Designing a minibinder against a Cellulosimicrobium SRPBCC family protein

The target is an SRPBCC family protein from Cellulosimicrobium.

Target sequence: MGGTLFDREVSSTVAVAAPVEQAWRALLIVLGAEADVPGVPVAFGAMAGRLRDAVPGDGLAVRARVGGRAYELSAHLVPRGAQCDLTVDAAPDDVDGAQTDGRWHHHQAYQAMKRLVRALAREVSRVAGDAAGPVAR

Starting binder sequence: DIAAQIRALYERNKAGLEELAPPEEYPAYAQINWRFKFRLLRAASRIERLLARAGIDSREEFLRRFREAFRPLHRAFIRQMREKAREFANQ

Structure prediction before any mutation:
Amino acid sequence: MGGTLFDREVSSTVAVAAPVEQAWRALLIVLGAEADVPGVPVAFGAMAGRLRDAVPGDGLAVRARVGGRAYELSAHLVPRGAQCDLTVDAAPDDVDGAQTDGRWHHHQAYQAMKRLVRALAREVSRVAGDAAGPVAR
Amino acid sequence: DIAAQIRALYERNKAGLEELAPPEEYPAYAQINWRFKFRLLRAASRIERLLARAGIDSREEFLRRFREAFRPLHRAFIRQMREKAREFANQ
């Protein structure tokens, strides 16, 4: 029996034309993370937060805020030959009905979160792919 | 600490998948395993917030509520793994 706590997850998966090690470095660069340990501040666009968990070369989780709303976000890398897949997941940190109690909040917050997740995944893929591009010589 | 225990569980599951899963199937299982970890972290965060709002500072109460949240998440994790394995077996 599933509760509604987890029915607000959004996800985006992109292929990254780079080895997983390079995609990991790109992920940290895009998030502005100075290290891959819990507590390190991160940011991307309107999102700001701190690393909650980091498994180097594998994935990380962020406790974040976008505006006045708290979110949990994760990014996961799975090797696929010389490339990898990046999946970014996010969900609101359920603060109950004090935030809102209607489909309106779900719709607006949901769409903003979808855009953030997609943008983060695309930017990591772009940065990783640019770094892995052809080298003259 | 609960985040460390969740990570340890994730790592044990990951190691098992690395040892036993066929390479072509591993990415799908790895995703399910990672998402289970993410959902456990979210459950912990929710319980922390609810207890803080209620003025309850009790590790025992946190763990009791976390165990209750863990059971359905674990059942869903097992179900998702079995369903994915079945899909591969039917290819």
């Amino acid at each position: 029996m599933g509760g509604t706590l987890f029915d607000r997850e959004v996800s985006s998966t992109v292929a990254v034309a780079a080895p997983v090690e390079q995609a990991w470095r790109a992920l940290l660069i895009v998030l502005g993370a100075e290290a891959d340990v819990p507590g390190v501040p991160v940011a991307f666009g309107a999102m700001a937060g701190r690393l909650r968990d980091a498994v180097p070369g594998d994935g990380l989780a962020v406790r974040a805020r976008v505006g006045g709303r708290a979110y949990e976000l994760s990014a996961h890398l799975v090797p696929r030959g010389a490339q990898c897949d990046l999946t970014v997941d996010a969900a609101p940190d359920d603060v109950d009905g004090a935030q809102t109690d209607g489909r309106w909040h779900h719709h607006q917050a949901y769409q903003a979160m979808k855009r953030l997740v997609r943008a983060l995944a695309r930017e990591v893929s772009r940065v990783a792919g640019d770094a892995a591009g052809p080298v003259a010589r | 600490d609960i985040a460390a225990q969740i990570r340890a569980l994730y790592e044990r599951n990951k190691a098992g998948l690395e040892e036993l899963a066929p390479p072509e199937e591993y990415p799908a299982y790895a995703q399910i395993n990672w998402r289970f970890k993410f959902r456990l972290l979210r459950a912990a965060s929710r319980i922390e917030r609810l207890l803080a709002r209620a003025g309850i500072d009790s590790r025992e109460e946190f763990l009791r509520r976390f165990r209750e949240a863990f059971r359905p998440l674990h059942r869903a994790f097992i179900r998702q793994m079995r369903e994915k394995a079945r899909e591969f077996a039917n290819q």

All structures and binding changes described here are computed predictions, not measurements.

The interface with the target after the binder replacements E18K+K37Y is plausibly more stable. Position 18, in the first helix, makes no lasting contact either way. In the second helix, Tyr37 trades lysine's salt bridge with the target's Asp53 for a hydrogen bond, while the binder's Trp34 and Phe38 gain packing. Position 37 is the likelier cause, though the pair is not separated. This variant becomes the reference, the design on which subsequent replacements are made and judged.

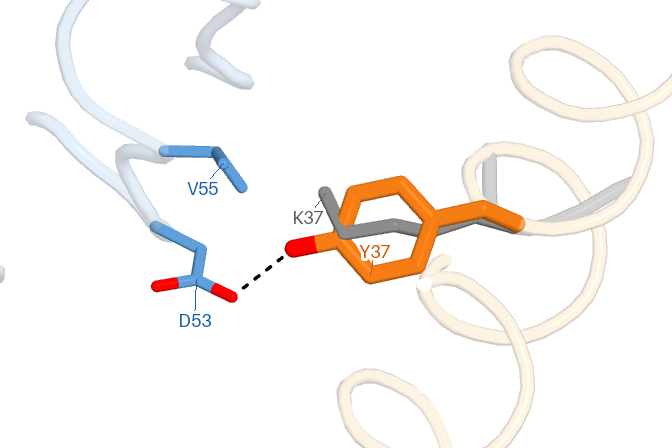
K37Y beside the target's Asp53 and Val55, with the old side chain gray, the new one orange and target residues blue. Here and below, any dashes link polar atoms that lie close in one sampled model; the text counts only contacts that most of the models share.

With F38M+E48L, the binder is expected to bind much less tightly. Its Phe38 lies across the target's Ala61, Glu72, Leu73, Ser74 and Asp89, whereas methionine keeps only Ala61 and Ser74. Position 48 hardly meets the target, so the probable cost is lost coverage with no new bond in return.

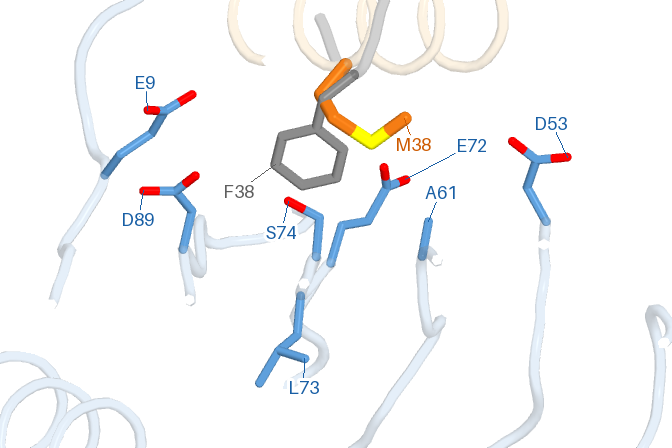
F38M with the target's Ala61, Glu72, Leu73, Ser74 and Asp89.

R7Y+W34L greatly impairs predicted binding. The binder's Trp34 rests on the target's Val55, Gly59, Leu60, Ser74 and His76 and hydrogen-bonds to Ser74. Leucine, smaller and unable to make that bond, reaches only Val55 and Asp58. The binder also loses Arg7's salt bridge to the target's Asp53 and shifts position.

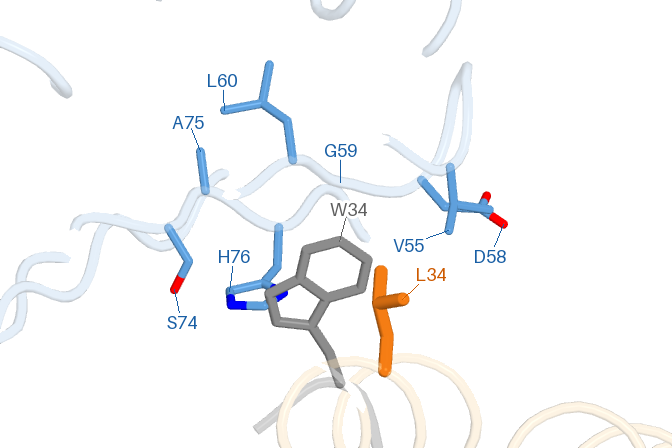
W34L with the target's Val55, Asp58, Gly59, Leu60, Ser74 and His76.

With W34F+S45Q, the modelled complex seems far more loosely bound. The binder's Phe34 retains only the target's Gly59 and His76, and position 45 switches its hydrogen bond from the target's Glu72 to Arg52. An aromatic ring alone may be insufficient at 34, since phenylalanine lacks tryptophan's breadth and ring NH.

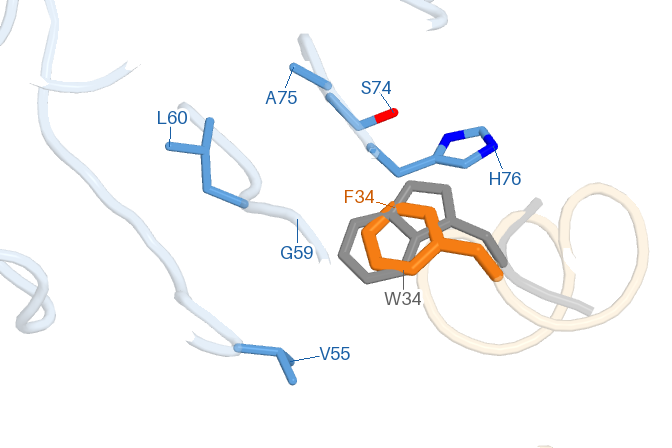
W34F with the target's Val55, Gly59, Leu60, Ser74 and His76.

With R7K+Q31Y, the binder is predicted to bind about as before. Its Lys7 preserves the salt bridge to the target's Asp53. At 31, tyrosine replaces glutamine's hydrogen bond to the target's His76 with one to Asp89 and still packs on Thr87, apparently an even exchange. The reference stays.

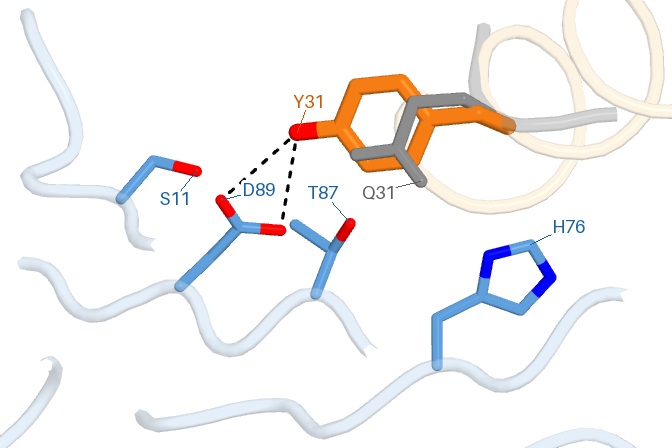
Q31Y with the target's His76, Thr87 and Asp89.

In the R7Y+Q31E variant, the computed bond with the target is weaker than in the reference. The binder's Tyr7 touches the target's Val55 but cannot form a salt bridge. Glu31 keeps glutamine's contacts yet brings a negative charge close to the target's Asp89, a likely source of repulsion.

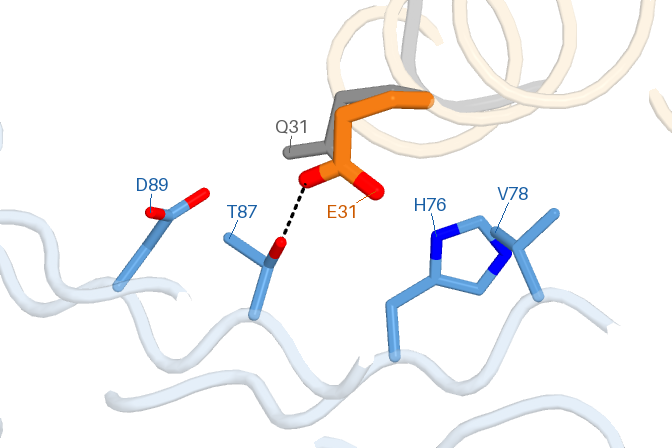
Q31E with the target's His76, Thr87 and Asp89.

The interface after R7Y+R46V is plausibly as stable as before. The binder's Val46 gives up arginine's packing on the target's Val95 and only grazes the surrounding loop. Because R7Y is tolerated here, the earlier losses that included it probably owe more to W34L and Q31E.

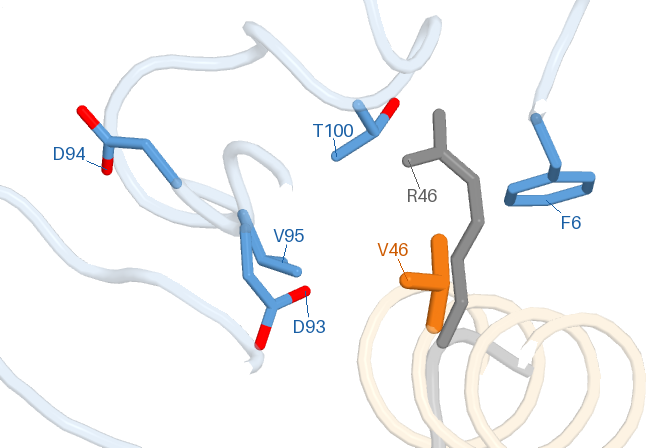
R46V with the target's Asp93, Val95 and Thr100.

With Y10R+Y26E, the binder is expected to bind far less tightly. In the reference, its Tyr10 packs against and hydrogen-bonds to the target's Asp58, and Tyr26 rests on Val78. The variant has no reliable binding position, so its contacts cannot tell us which lost ring matters more.

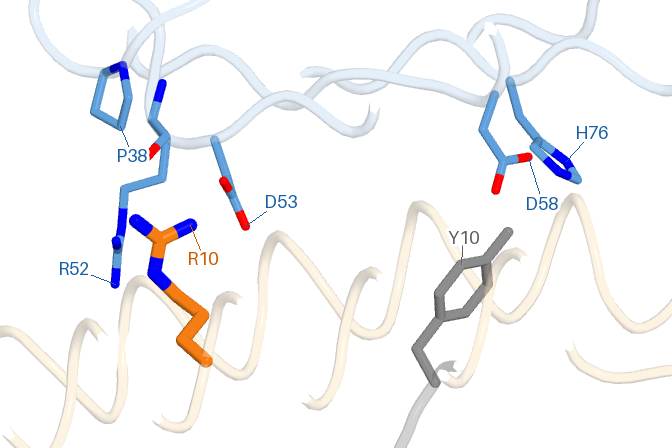
Y10R laid onto the reference's pose, near the target's Asp53, Asp58 and His76.

Y10N+R35N sharply impairs predicted binding. The binder's short Asn10 scarcely reaches the target's Asp58. Asn35 loses arginine's salt bridge to the target's Asp89, hydrogen bond to Ser11 and packing on Glu9. Either shortening could be responsible.

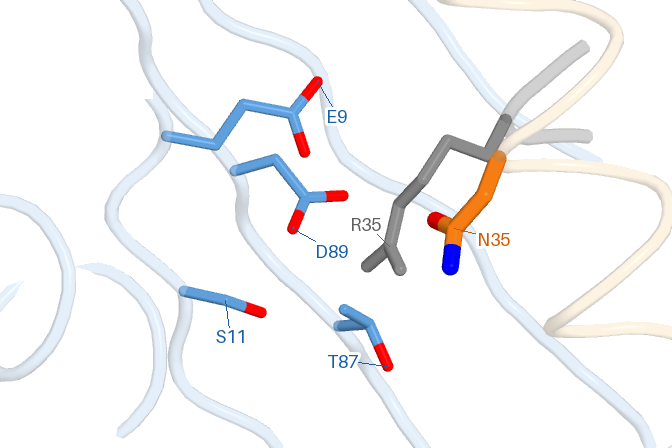
R35N with the target's Glu9, Ser11 and Asp89.

With A30G+F38Y, the modelled complex seems much more loosely bound. The binder's Gly30 loses alanine's contact with the target's Val78, and glycine tends to destabilize helices. Tyr38 hydrogen-bonds to the backbone of the target's Glu72 and Leu73 but no longer packs on Leu73 or Asp89. New hydrogen bonds do not guarantee a gain.

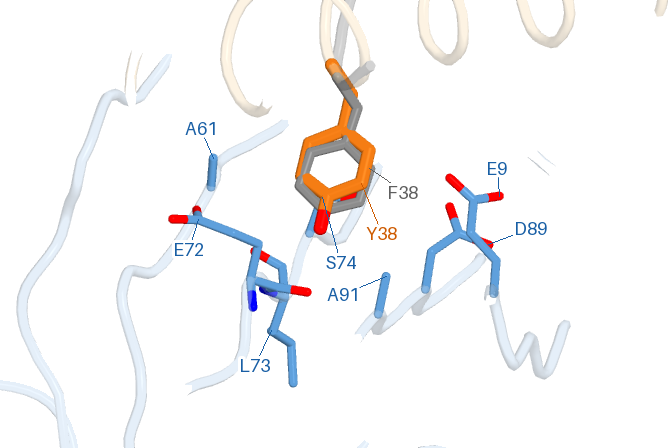
F38Y with the target's Ala61, Glu72, Leu73, Ser74 and Asp89.

With F38L+L50Q, the binder may well bind less avidly, as modelled. Its Leu38 merely brushes the target's Ala61 and Ser74, and Gln50 loses leucine's contact with Val95. Both replacements remove hydrophobic packing, which may explain the decline.

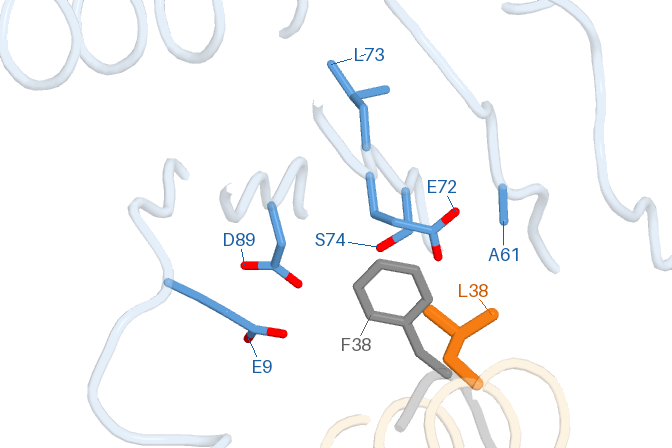
F38L with the target's Ala61, Glu72, Leu73, Ser74 and Asp89.

In the Q31Y+R53N variant, the predicted bond is far weaker than in the reference. The binder's Tyr31 again hydrogen-bonds to the target's Asp89, though it now misses His76. Q31Y was tolerated earlier, casting suspicion on R53N, but both side chains at binder position 53 only skim the target's Val95. The contacts do not explain so large a loss.

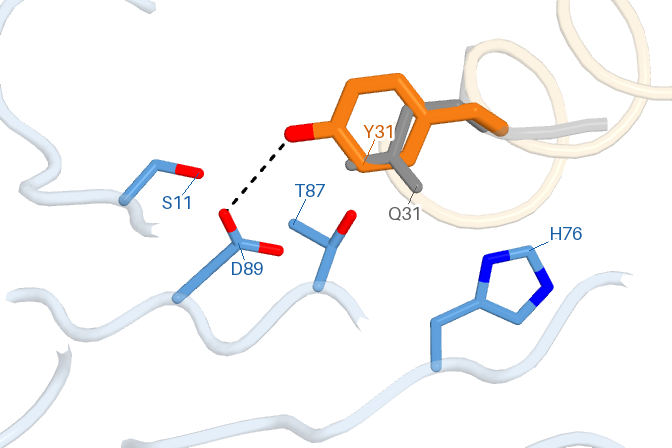
Q31Y with the target's Ser11, His76, Thr87 and Asp89.

The interface after P27Y+R46D is plausibly less stable. The binder's Pro27 packs on the target's Val78 and Arg80, and tyrosine keeps only Arg80. Asp46 sits close to the target's Asp93. Since neutral valine was tolerated at 46, repulsion is a more convincing concern there than the loss of arginine.

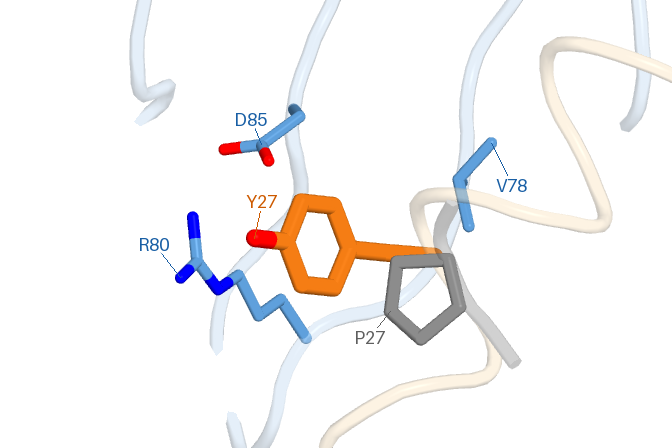
P27Y with the target's Val78 and Arg80.

With Y37W+R42K, the binder is expected to bind about as tightly. Its Trp37 exchanges the hydrogen bond to the target's Asp53 for packing on Asp53, Val55 and Ala61. Lys42 keeps arginine's salt bridge to the target's Glu9 but loses contact with Leu5, Phe6 and Ala91. The effects may be small or may cancel, and the reference is retained.

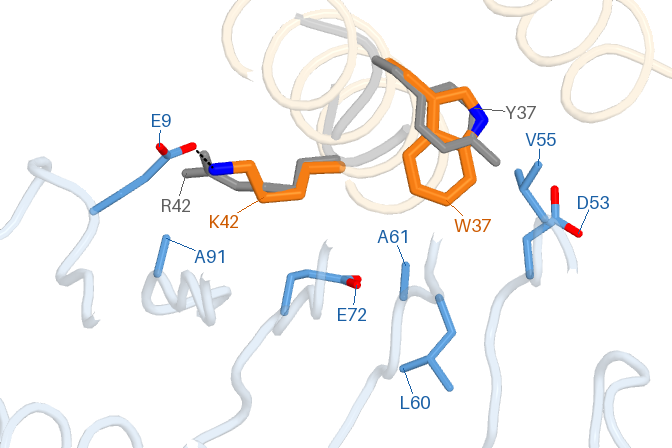
Y37W+R42K with the target's Glu9, Asp53, Val55, Ala61, Glu72 and Ala91.

R7L+L41E leaves predicted binding essentially unchanged. The binder's Leu7 drops the salt bridge to the target's Asp53, further evidence that this bridge is dispensable. Position 41 goes from marginal contact to none that persists.

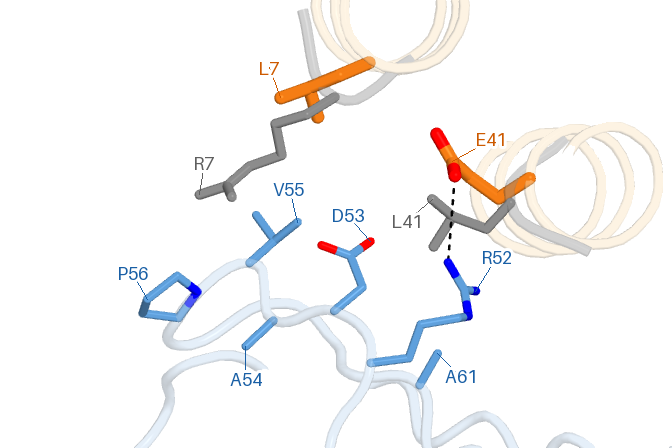
R7L+L41E with the target's Arg52, Asp53, Val55 and Ala61.

With P27Q+W34S, the modelled complex seems far more loosely bound. The binder's Gln27 keeps proline's contacts and adds a hydrogen bond to the target's Arg80. Ser34, however, touches only the target's His76, and the binder shifts. The missing tryptophan is the probable cause.

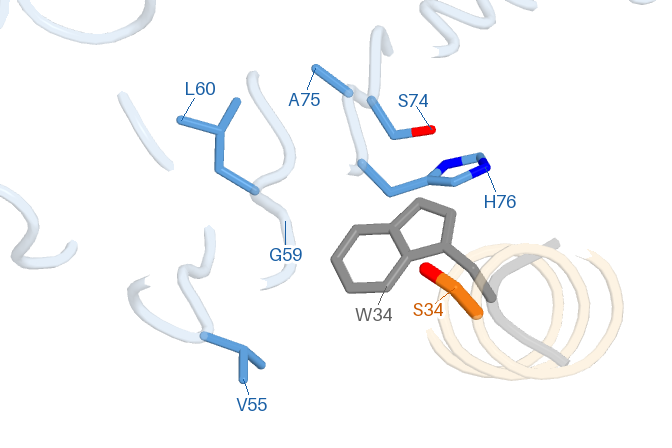
W34S with the target's Val55, Gly59, Leu60, Ser74 and His76.

With Y10R+W34T, the binder is predicted to bind much less avidly. No dependable binding position emerges, so new contacts cannot be assigned. The replacements remove both the ring against the target's Asp58 and the broad ring over neighbouring Gly59 and Leu60, perhaps leaving too little to seat the binder.

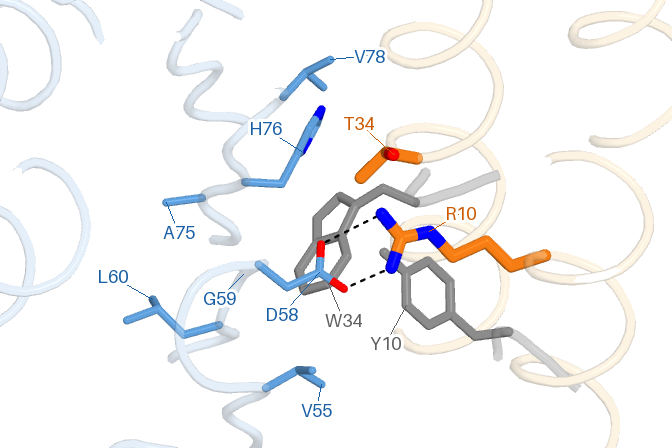
Y10R+W34T with the target's Val55, Asp58, Gly59, Leu60 and His76.

In the R35N+F38Q variant, the computed bond is stronger than in the reference. The binder's Asn35 again loses its salt bridge to the target's Asp89. Gln38 gives up most of phenylalanine's packing but stays on the target's Ser74 and hydrogen-bonds to Arg52 and Asp53, while the binder's Tyr37 and Leu41 settle against Asp53. An amide can both accept and donate hydrogen bonds, which suits this oppositely charged pair, and methionine, leucine and tyrosine made no such link. Gln38 may therefore drive the gain, though it is never tried alone. The result also suggests that Y10N was the costlier part of Y10N+R35N. This variant becomes the reference.

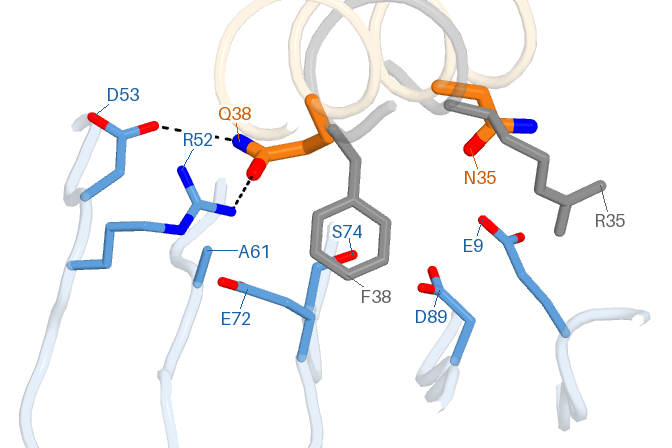
R35N+F38Q with the target's Glu9, Arg52, Asp53, Ser74 and Asp89.

The best design overall carries E18K+R35N+K37Y+F38Q. It is predicted to bind far better than the starting binder, with a confidently modelled interface.

Final binder sequence: DIAAQIRALYERNKAGLKELAPPEEYPAYAQINWNFYQRLLRAASRIERLLARAGIDSREEFLRRFREAFRPLHRAFIRQMREKAREFANQ

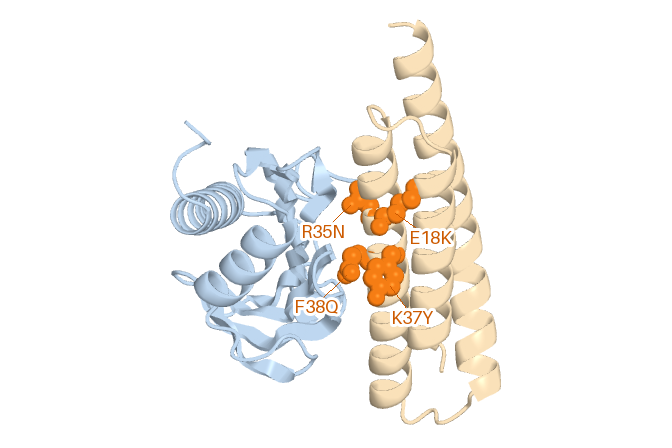
The final complex, with the target pale blue, the binder pale orange and side chains that differ from the start as orange spheres.

The predictions favor a binder whose second helix lies across the target's strands, with Trp34 covering Val55, Gly59, Leu60, Ser74 and His76. They also favor Tyr10 in the first helix, against the target's Asp58. Every variant replacing either residue fares far worse, although each carries another replacement too.

Near the target's Arg52 and Asp53, the predictions favor an aromatic residue at binder position 37 and glutamine at 38, the latter seen only alongside Asn35. Phenylalanine is the next choice at 38. Binder position 31 suits a neutral hydrogen-bonding side chain, and 42 accepts arginine or lysine opposite the target's Glu9. More tentatively, it pays to keep the binder's Tyr26, Pro27 and Ala30 on the target's Val78, and its Leu50 and Arg53 by Val95. Binder positions 7 and 41 appear permissive. The predictions argue against smaller side chains at 10 and 34, methionine or leucine at 38, and acidic residues at 31 or 46, which face the target's Asp89 and Asp93.